# A nanobody loop between helix and sheet on a GYD family protein

A tryptophan stands out in this binding site, on a β-strand beside a helix rich in charged side chains. The target is a GYD family protein from Cupriavidus sp. USMAHM13, and the binder is a nanobody (VHH). All structures here are models, and every verdict on binding is a prediction drawn from them, not a measurement.

Target sequence: MPTFIMLTRLNPDAVRSPSGLEQLEREAMKRVRQECPDVKWLNSYAVLGPCDYLDVFTASDIETAARVSTLIRTFGHAQTEIWTATEWDRFKEIVRTLPGPG

Starting nanobody: DVQLVESGGGLVQAGGSLRVSCAASGRTSRIYYMGWFRQAPGKEREFVAAIRWSDGSTYYADSVKGRFTISRDSAKNTVYLQMNSLKPEDTAVYYCAAQFPMRFPSPRDLDDYDYWGQGTQVTVSS

Computed backbone of the complex, before any changes:
């Protein structure tokens, strides 16, 4: 199954208390699990950078990944972007099939 | 995906001790928490103990603190629950569970655990 990286940036006024943020994120994740049951989370990080969360998950296709991203955005607290990712073993297979001396 | 297999349950007299084990196989390198939950007849499944896989931090329900100890053997991908000073109210099916990384993970929240064993019966006679 393809791997996706989702970057999440919280809107500036989305967080009013620590417990409010946690409850909202739990509700959002409940909806993702309900609506996208074949999605599997591989890694999840709170980050201190140009975004707030970095999550890695597998999904059957790009439409499923888009469904995850869109569901989170409908809660109104965050912006998301999706990167496609290729695991190293798969990428090495691609490289081996390129024309060349090898 | 992770498969979890419990063992070590049985019958023990009150005040006695018992150790249950949970062996994990599959994608075990991604486990964030391993935990034990229990369910007595007619009651809801409740948290007992959990361990964070990366650093061994432990968490206990108040009802078992000082009596139960959770530990791990990372070489065997196995988690243990040492149960001492057992009481009749500890009688239950004990379930092993595993949690992969997620936003705002909780060691105590049953809904955060996606992988479960079949359970092992612990019976404490008075």

Residues are numbered sequentially along each chain, not by an antibody scheme. Each mutant is compared with the template, the best design so far, which is initially the starting nanobody.

## The middle of CDR3

The first mutant pairs R103Y with D109W, both in CDR3, and predicted affinity falls. In the template, R103 forms salt bridges with the target's E25 and D55, hydrogen-bonds to T8, makes a backbone hydrogen bond with S44 and packs against Y53. The binder's D109 pairs with the target's R26. Both charges disappear and the mutant finds no reliable binding mode, so blame cannot be divided.

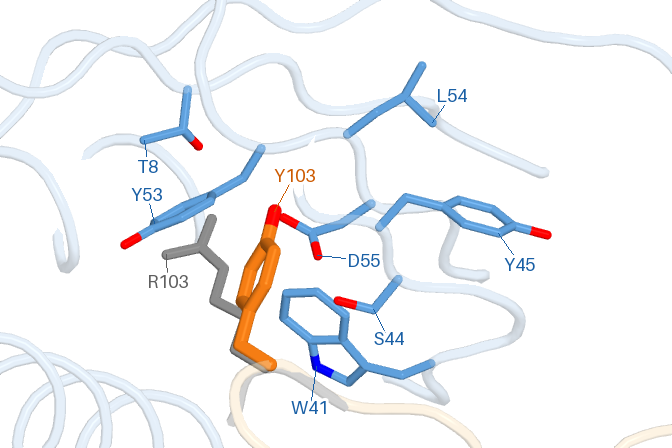
R103Y overlaid on the template's pose near target T8, Y53 and D55, with the old side chain gray, the new one orange and target residues blue. In every panel, a dashed line is a polar contact in that particular model; a bond that most other predictions lack is treated as absent in the text.

M102E, one position earlier in the loop, is expected to reduce affinity. Methionine only grazes the target's R33 and S44. Glutamate might seem a natural partner for that arginine, but no convincing complex emerges. The position may prefer a largely nonpolar side chain to a charge that is costly to strip of water.

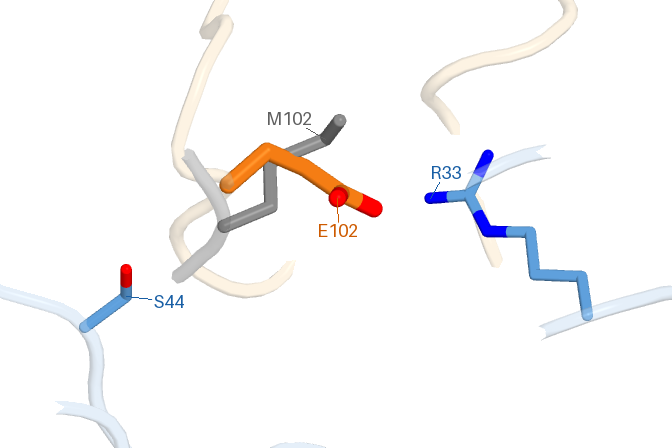
M102E overlaid on the template's pose beside target R33 and S44.

With F100L and P101S together in CDR3, predicted binding is reduced. The template's F100 brushes the target's W41, while P101 rests on N43. The mutant's placement is uncertain, and either the smaller side chain at 100 or the loss of proline's backbone restraint could be responsible.

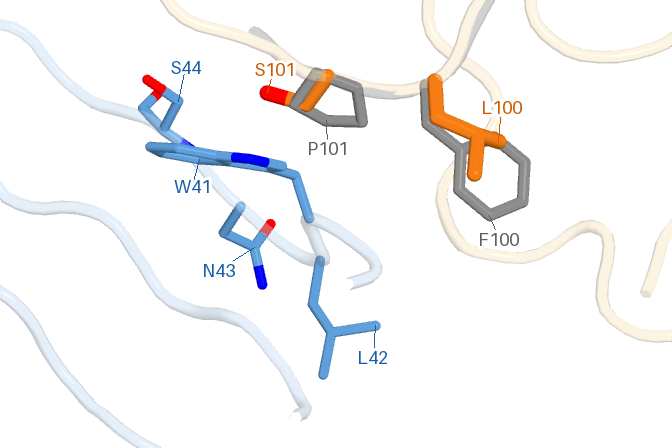
F100L and P101S overlaid on the template's pose along target residues W41 to S44.

P101I alone also lowers predicted affinity. Isoleucine keeps the position nonpolar, yet no dependable pose preserves the proline's contact with the target's N43. A side chain that branches so near the backbone may fit poorly against this strand.

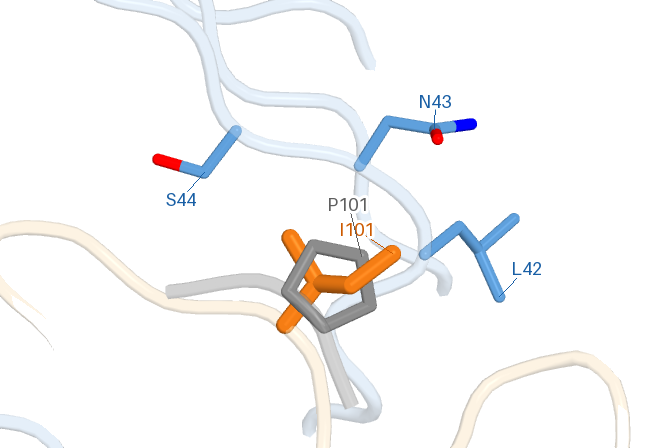
P101I beside target L42, N43 and S44.

## The helix face and the rim

Combining R27P in CDR1 with F104H in CDR3 is expected to reduce affinity. The binder's R27 makes only glancing contact with the target's L42, whereas F104 lies against L21, E22 and E25 on the helix. Histidine offers a smaller, more polar ring, and proline could reshape CDR1. With no settled pose, neither explanation can be singled out.

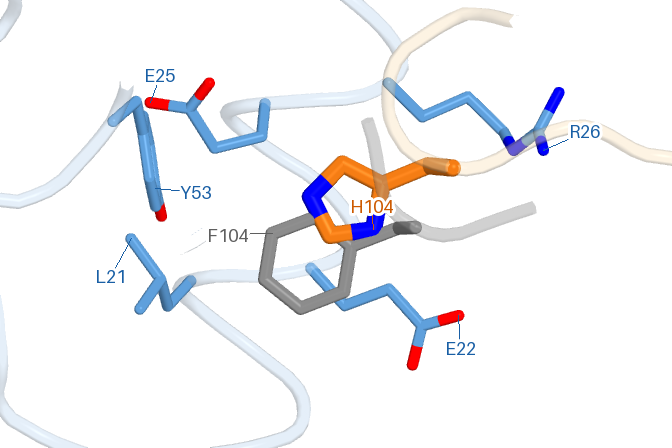
F104H near target L21, E22, E25, R26 and Y53.

The CDR3 pair P101M and D111E leaves predicted binding essentially unchanged. Methionine extends the proline's contact with the target's N43 to W41 and S44. E111 gives up the backbone hydrogen bond to the target's R33 and merely skims R26 and K30. The binder's R103 gains packing on the target's M29 but loses its backbone bond to S44. Gains and losses appear to cancel, and the template stays.

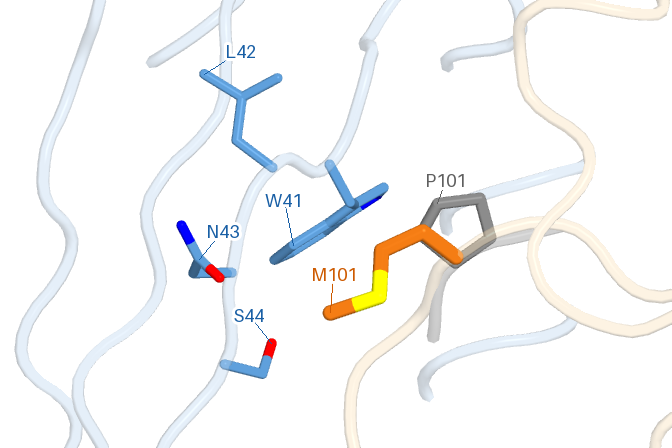
P101M along target residues W41 to S44, with the template overlaid on the mutant's pose.

Predicted affinity falls when R30W in CDR1 accompanies F104K in CDR3. The template's R30 packs on the target's L42, and the mutant cannot be placed with confidence. Lysine could in principle pair with the helix glutamates but lacks phenylalanine's flat face, while tryptophan may crowd the strand. Their effects remain entangled.

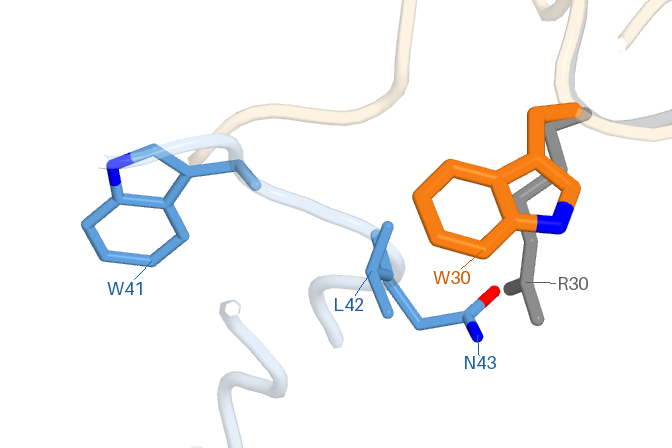
R30W overlaid on the template's pose beside target W41, L42 and N43.

## The charged contacts of CDR3

R103Y by itself is expected to reduce affinity, so this mutation alone could account for the first mutant's result. Again no reliable complex forms. Tyrosine can pack and donate a hydrogen bond, but it cannot replace a positive charge shared between the target's E25 and D55, which is probably what this site requires.

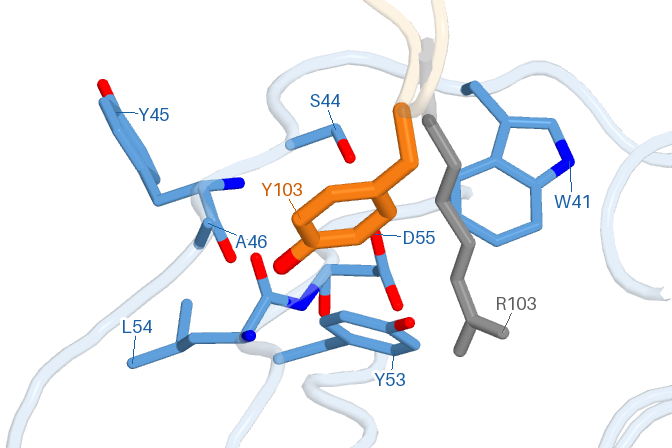
R103Y overlaid on the template's pose near target S44, Y53 and D55.

For D111Y, predicted affinity holds about level. The backbone hydrogen bond with the target's R33 survives, as suits a contact that need not depend on the side chain. Elsewhere, the binder's R27 gains a salt bridge with the target's E87, and F100 packs on W41 and L42. These additions bring no clear benefit, and the mutation is not kept.

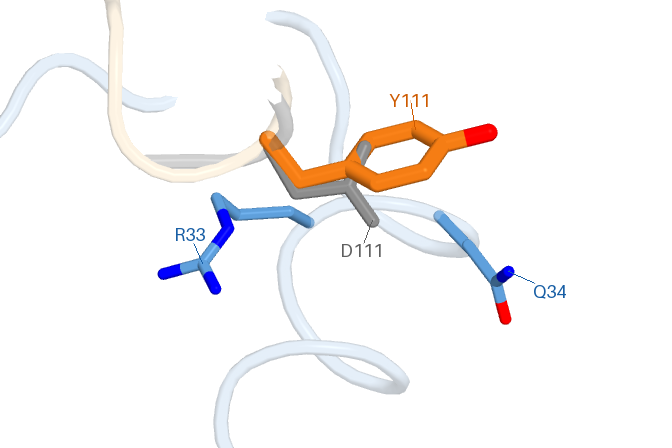
D111Y near target R33 and Q34, with the template overlaid on the mutant's pose.

## Between strand and helix

F100Q with F104W is expected to enhance affinity greatly. Where F100 only brushed the target's W41, glutamine packs against it and hydrogen-bonds to its backbone. W104 retains the contacts with the target's L21, E22 and E25, adding a hydrogen bond to Y53 and a backbone hydrogen bond with R26.

The binder's R30, P101 and M102 also gain packing on the target's K40, L42 and M29, respectively, although D111 loses its backbone bond to R33. Both new side chains combine packing with hydrogen bonding, which plausibly seats the loop better, but neither is tested alone. This mutant becomes the template.

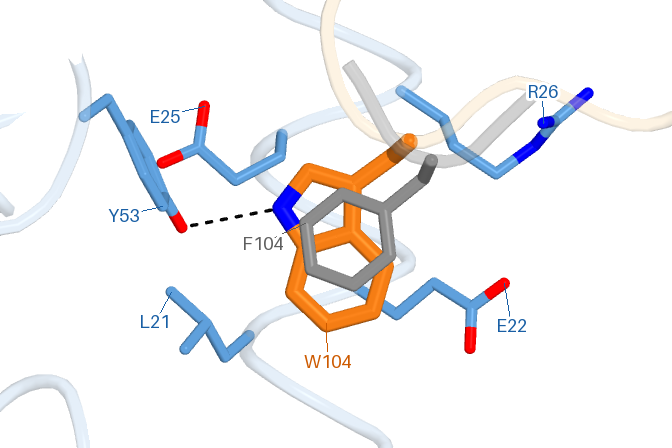
F104W among target L21, E22, E25, R26 and Y53.

R30N in CDR1 makes little difference to predicted binding. The shorter asparagine barely reaches the target's K40 and L42, on which arginine packed. The binder's M102 trades packing on the target's M29 and W41 for a backbone hydrogen bond with S44, R103 gains packing on D55, and D112 loses a salt bridge with R33. The arginine seems dispensable, but the template retains it.

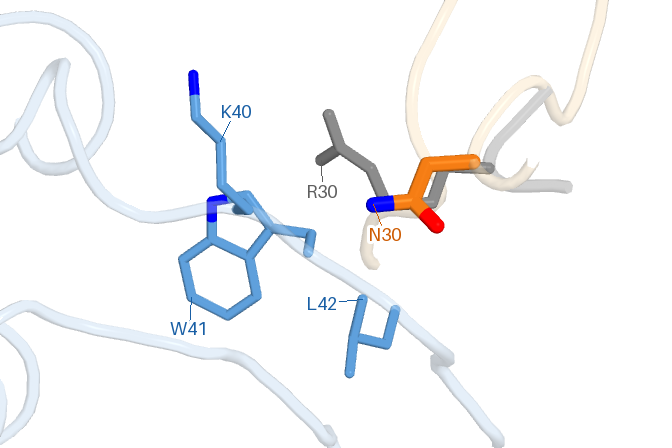
R30N beside target K40, W41 and L42.

Predicted binding is likewise unchanged by M102F. In the current template, methionine packs on the target's M29, R33 and W41, and phenylalanine keeps only the last two. A ring evidently fits between helix and strand, but this one offers no advantage and is set aside.

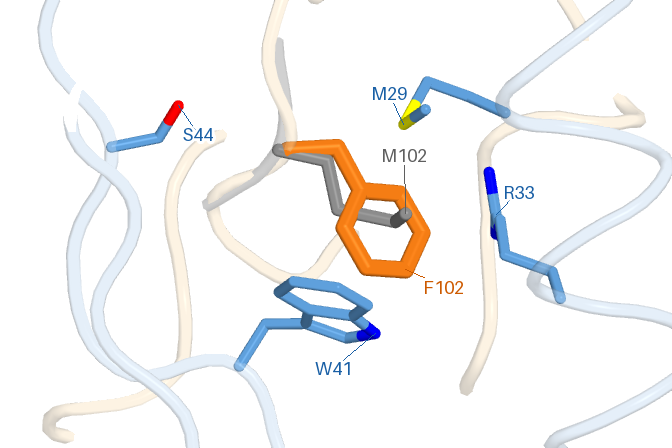
M102F near target M29, R33, W41 and S44.

With R103I and S106W in CDR3, predicted affinity falls sharply. Isoleucine cannot reproduce the arginine's salt bridges with the target's E25 and D55 or its hydrogen bond to T8. Tryptophan adds bulk where serine just touched the target's R26. No credible pose remains. The loss fits the earlier R103Y result, though S106W may contribute.

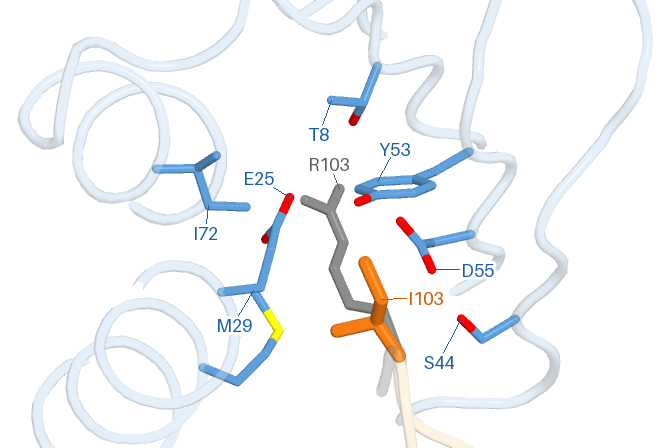
R103I overlaid on the template's pose among target T8, E25, M29, Y53 and D55.

M102Y is expected to enhance affinity. Tyrosine packs on the target's M29, R33 and W41, as methionine did, including the M29 contact that phenylalanine missed. The binder's D111 regains its backbone hydrogen bond with the target's R33, while W104 and D112 lose theirs with R26 and R33. Tyrosine may fill the space better, but its hydroxyl has no identified partner, and the contacts do not fully explain the gain. The mutation joins the template.

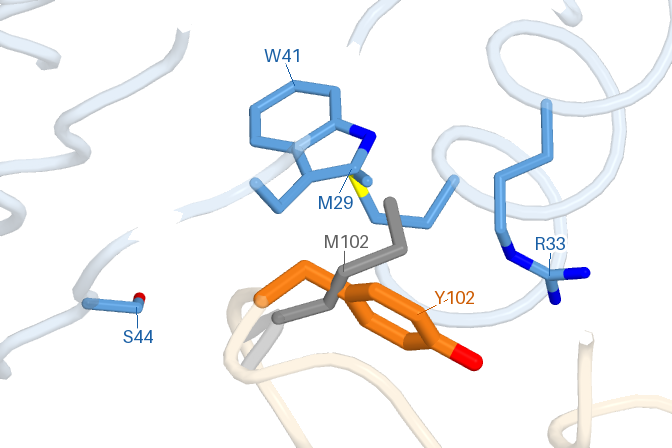
M102Y near target M29, R33, W41 and S44.

## The flank of CDR3

S106G brings a steep fall in predicted affinity. Serine has only a marginal contact with the target's R26, so lost contacts hardly explain why the mutant has no trustworthy pose. Glycine may loosen the loop that presents the binder's R103 and W104.

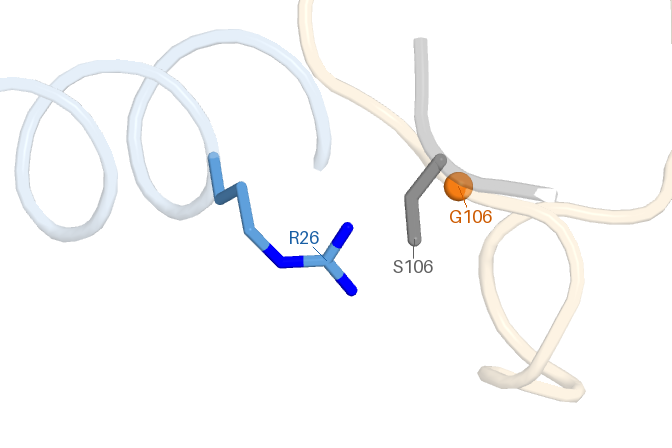
S106G beside target R26.

D111L, too, is expected to reduce affinity substantially. In this template, aspartate forms a salt bridge with the target's K30 as well as the backbone bond with R33, and the leucine mutant docks unreliably. Glutamate and tyrosine were tolerated in the starting design, which lacked that salt bridge. The position may need a polar group, or its charge may have become more important.

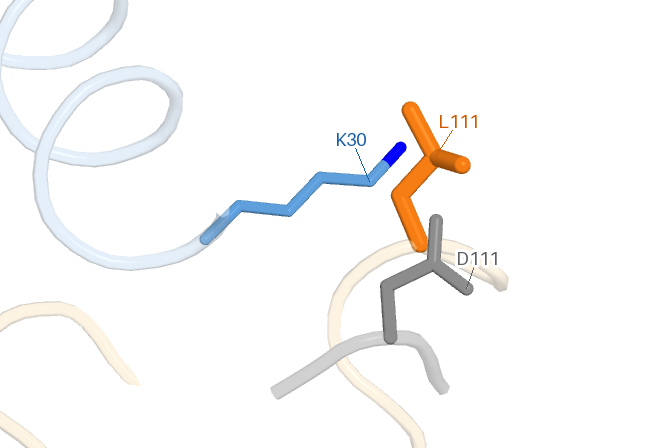
D111L beside target K30.

Predicted affinity hardly moves with R108Y. Neither side chain makes a lasting contact with the target, which probably explains the tolerance. The template keeps arginine.

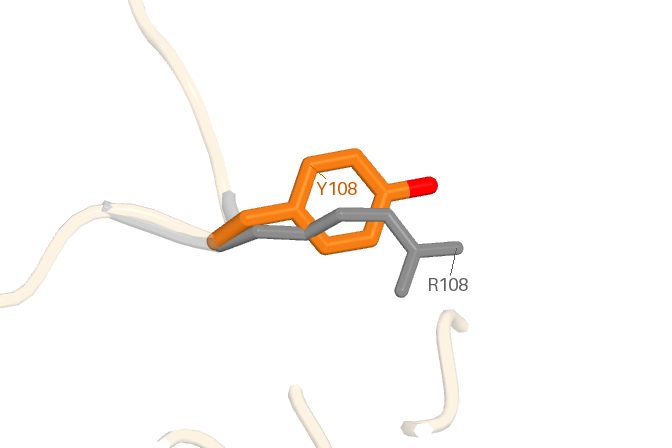
R108Y, with no target residue close enough to be drawn.

D109W alone leaves predicted binding about the same and is not adopted. Tryptophan still packs on the target's R26 but gives up the salt bridge, and the binder's D112 loses its own with R33. An aromatic face against arginine may compensate for the missing charge.

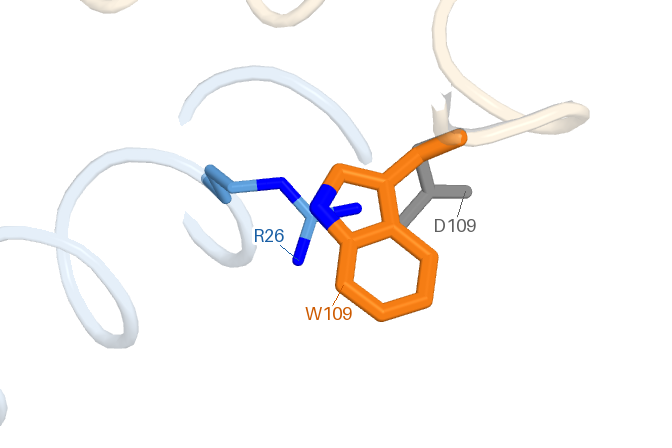
D109W beside target R26.

## The interface as a whole

The best design carries F100Q, M102Y and F104W. Its predicted binding is much improved over the start, and its interface is modelled with moderate confidence.

Final nanobody: DVQLVESGGGLVQAGGSLRVSCAASGRTSRIYYMGWFRQAPGKEREFVAAIRWSDGSTYYADSVKGRFTISRDSAKNTVYLQMNSLKPEDTAVYYCAAQQPYRWPSPRDLDDYDYWGQGTQVTVSS

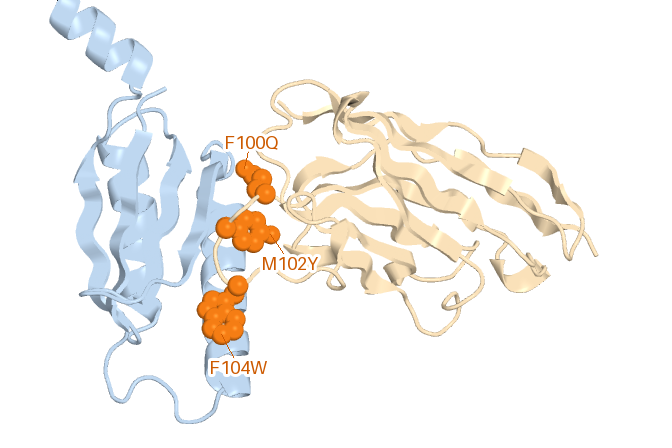
The final complex, with the target pale blue, the binder pale orange and the side chains that differ from the start as orange spheres.

The predictions favor a binder whose CDR3 spans helix and sheet, with arginine at 103 reaching the target's E25, D55 and T8. Beside it, they prefer tyrosine at 102, against the target's M29, R33 and W41. Glutamine at 100 and tryptophan at 104 are favored as a pair, the first hydrogen-bonding to the target's W41 backbone, the second covering the helix and bonding to Y53. Proline at 101 suits the strand, and serine at 106 probably supports the loop's shape.

On the flank, the binder's D109, D111, D112 and D114 meet the target's basic R26, K30 and R33. Of these, D111 appears worth preserving and D109 replaceable, while D112 and D114 are untested. Binder positions 30 and 108 also allow some change. The predictions argue against removing the charge at 103, and against isoleucine at 101, glutamate at 102, glycine at 106 or leucine at 111.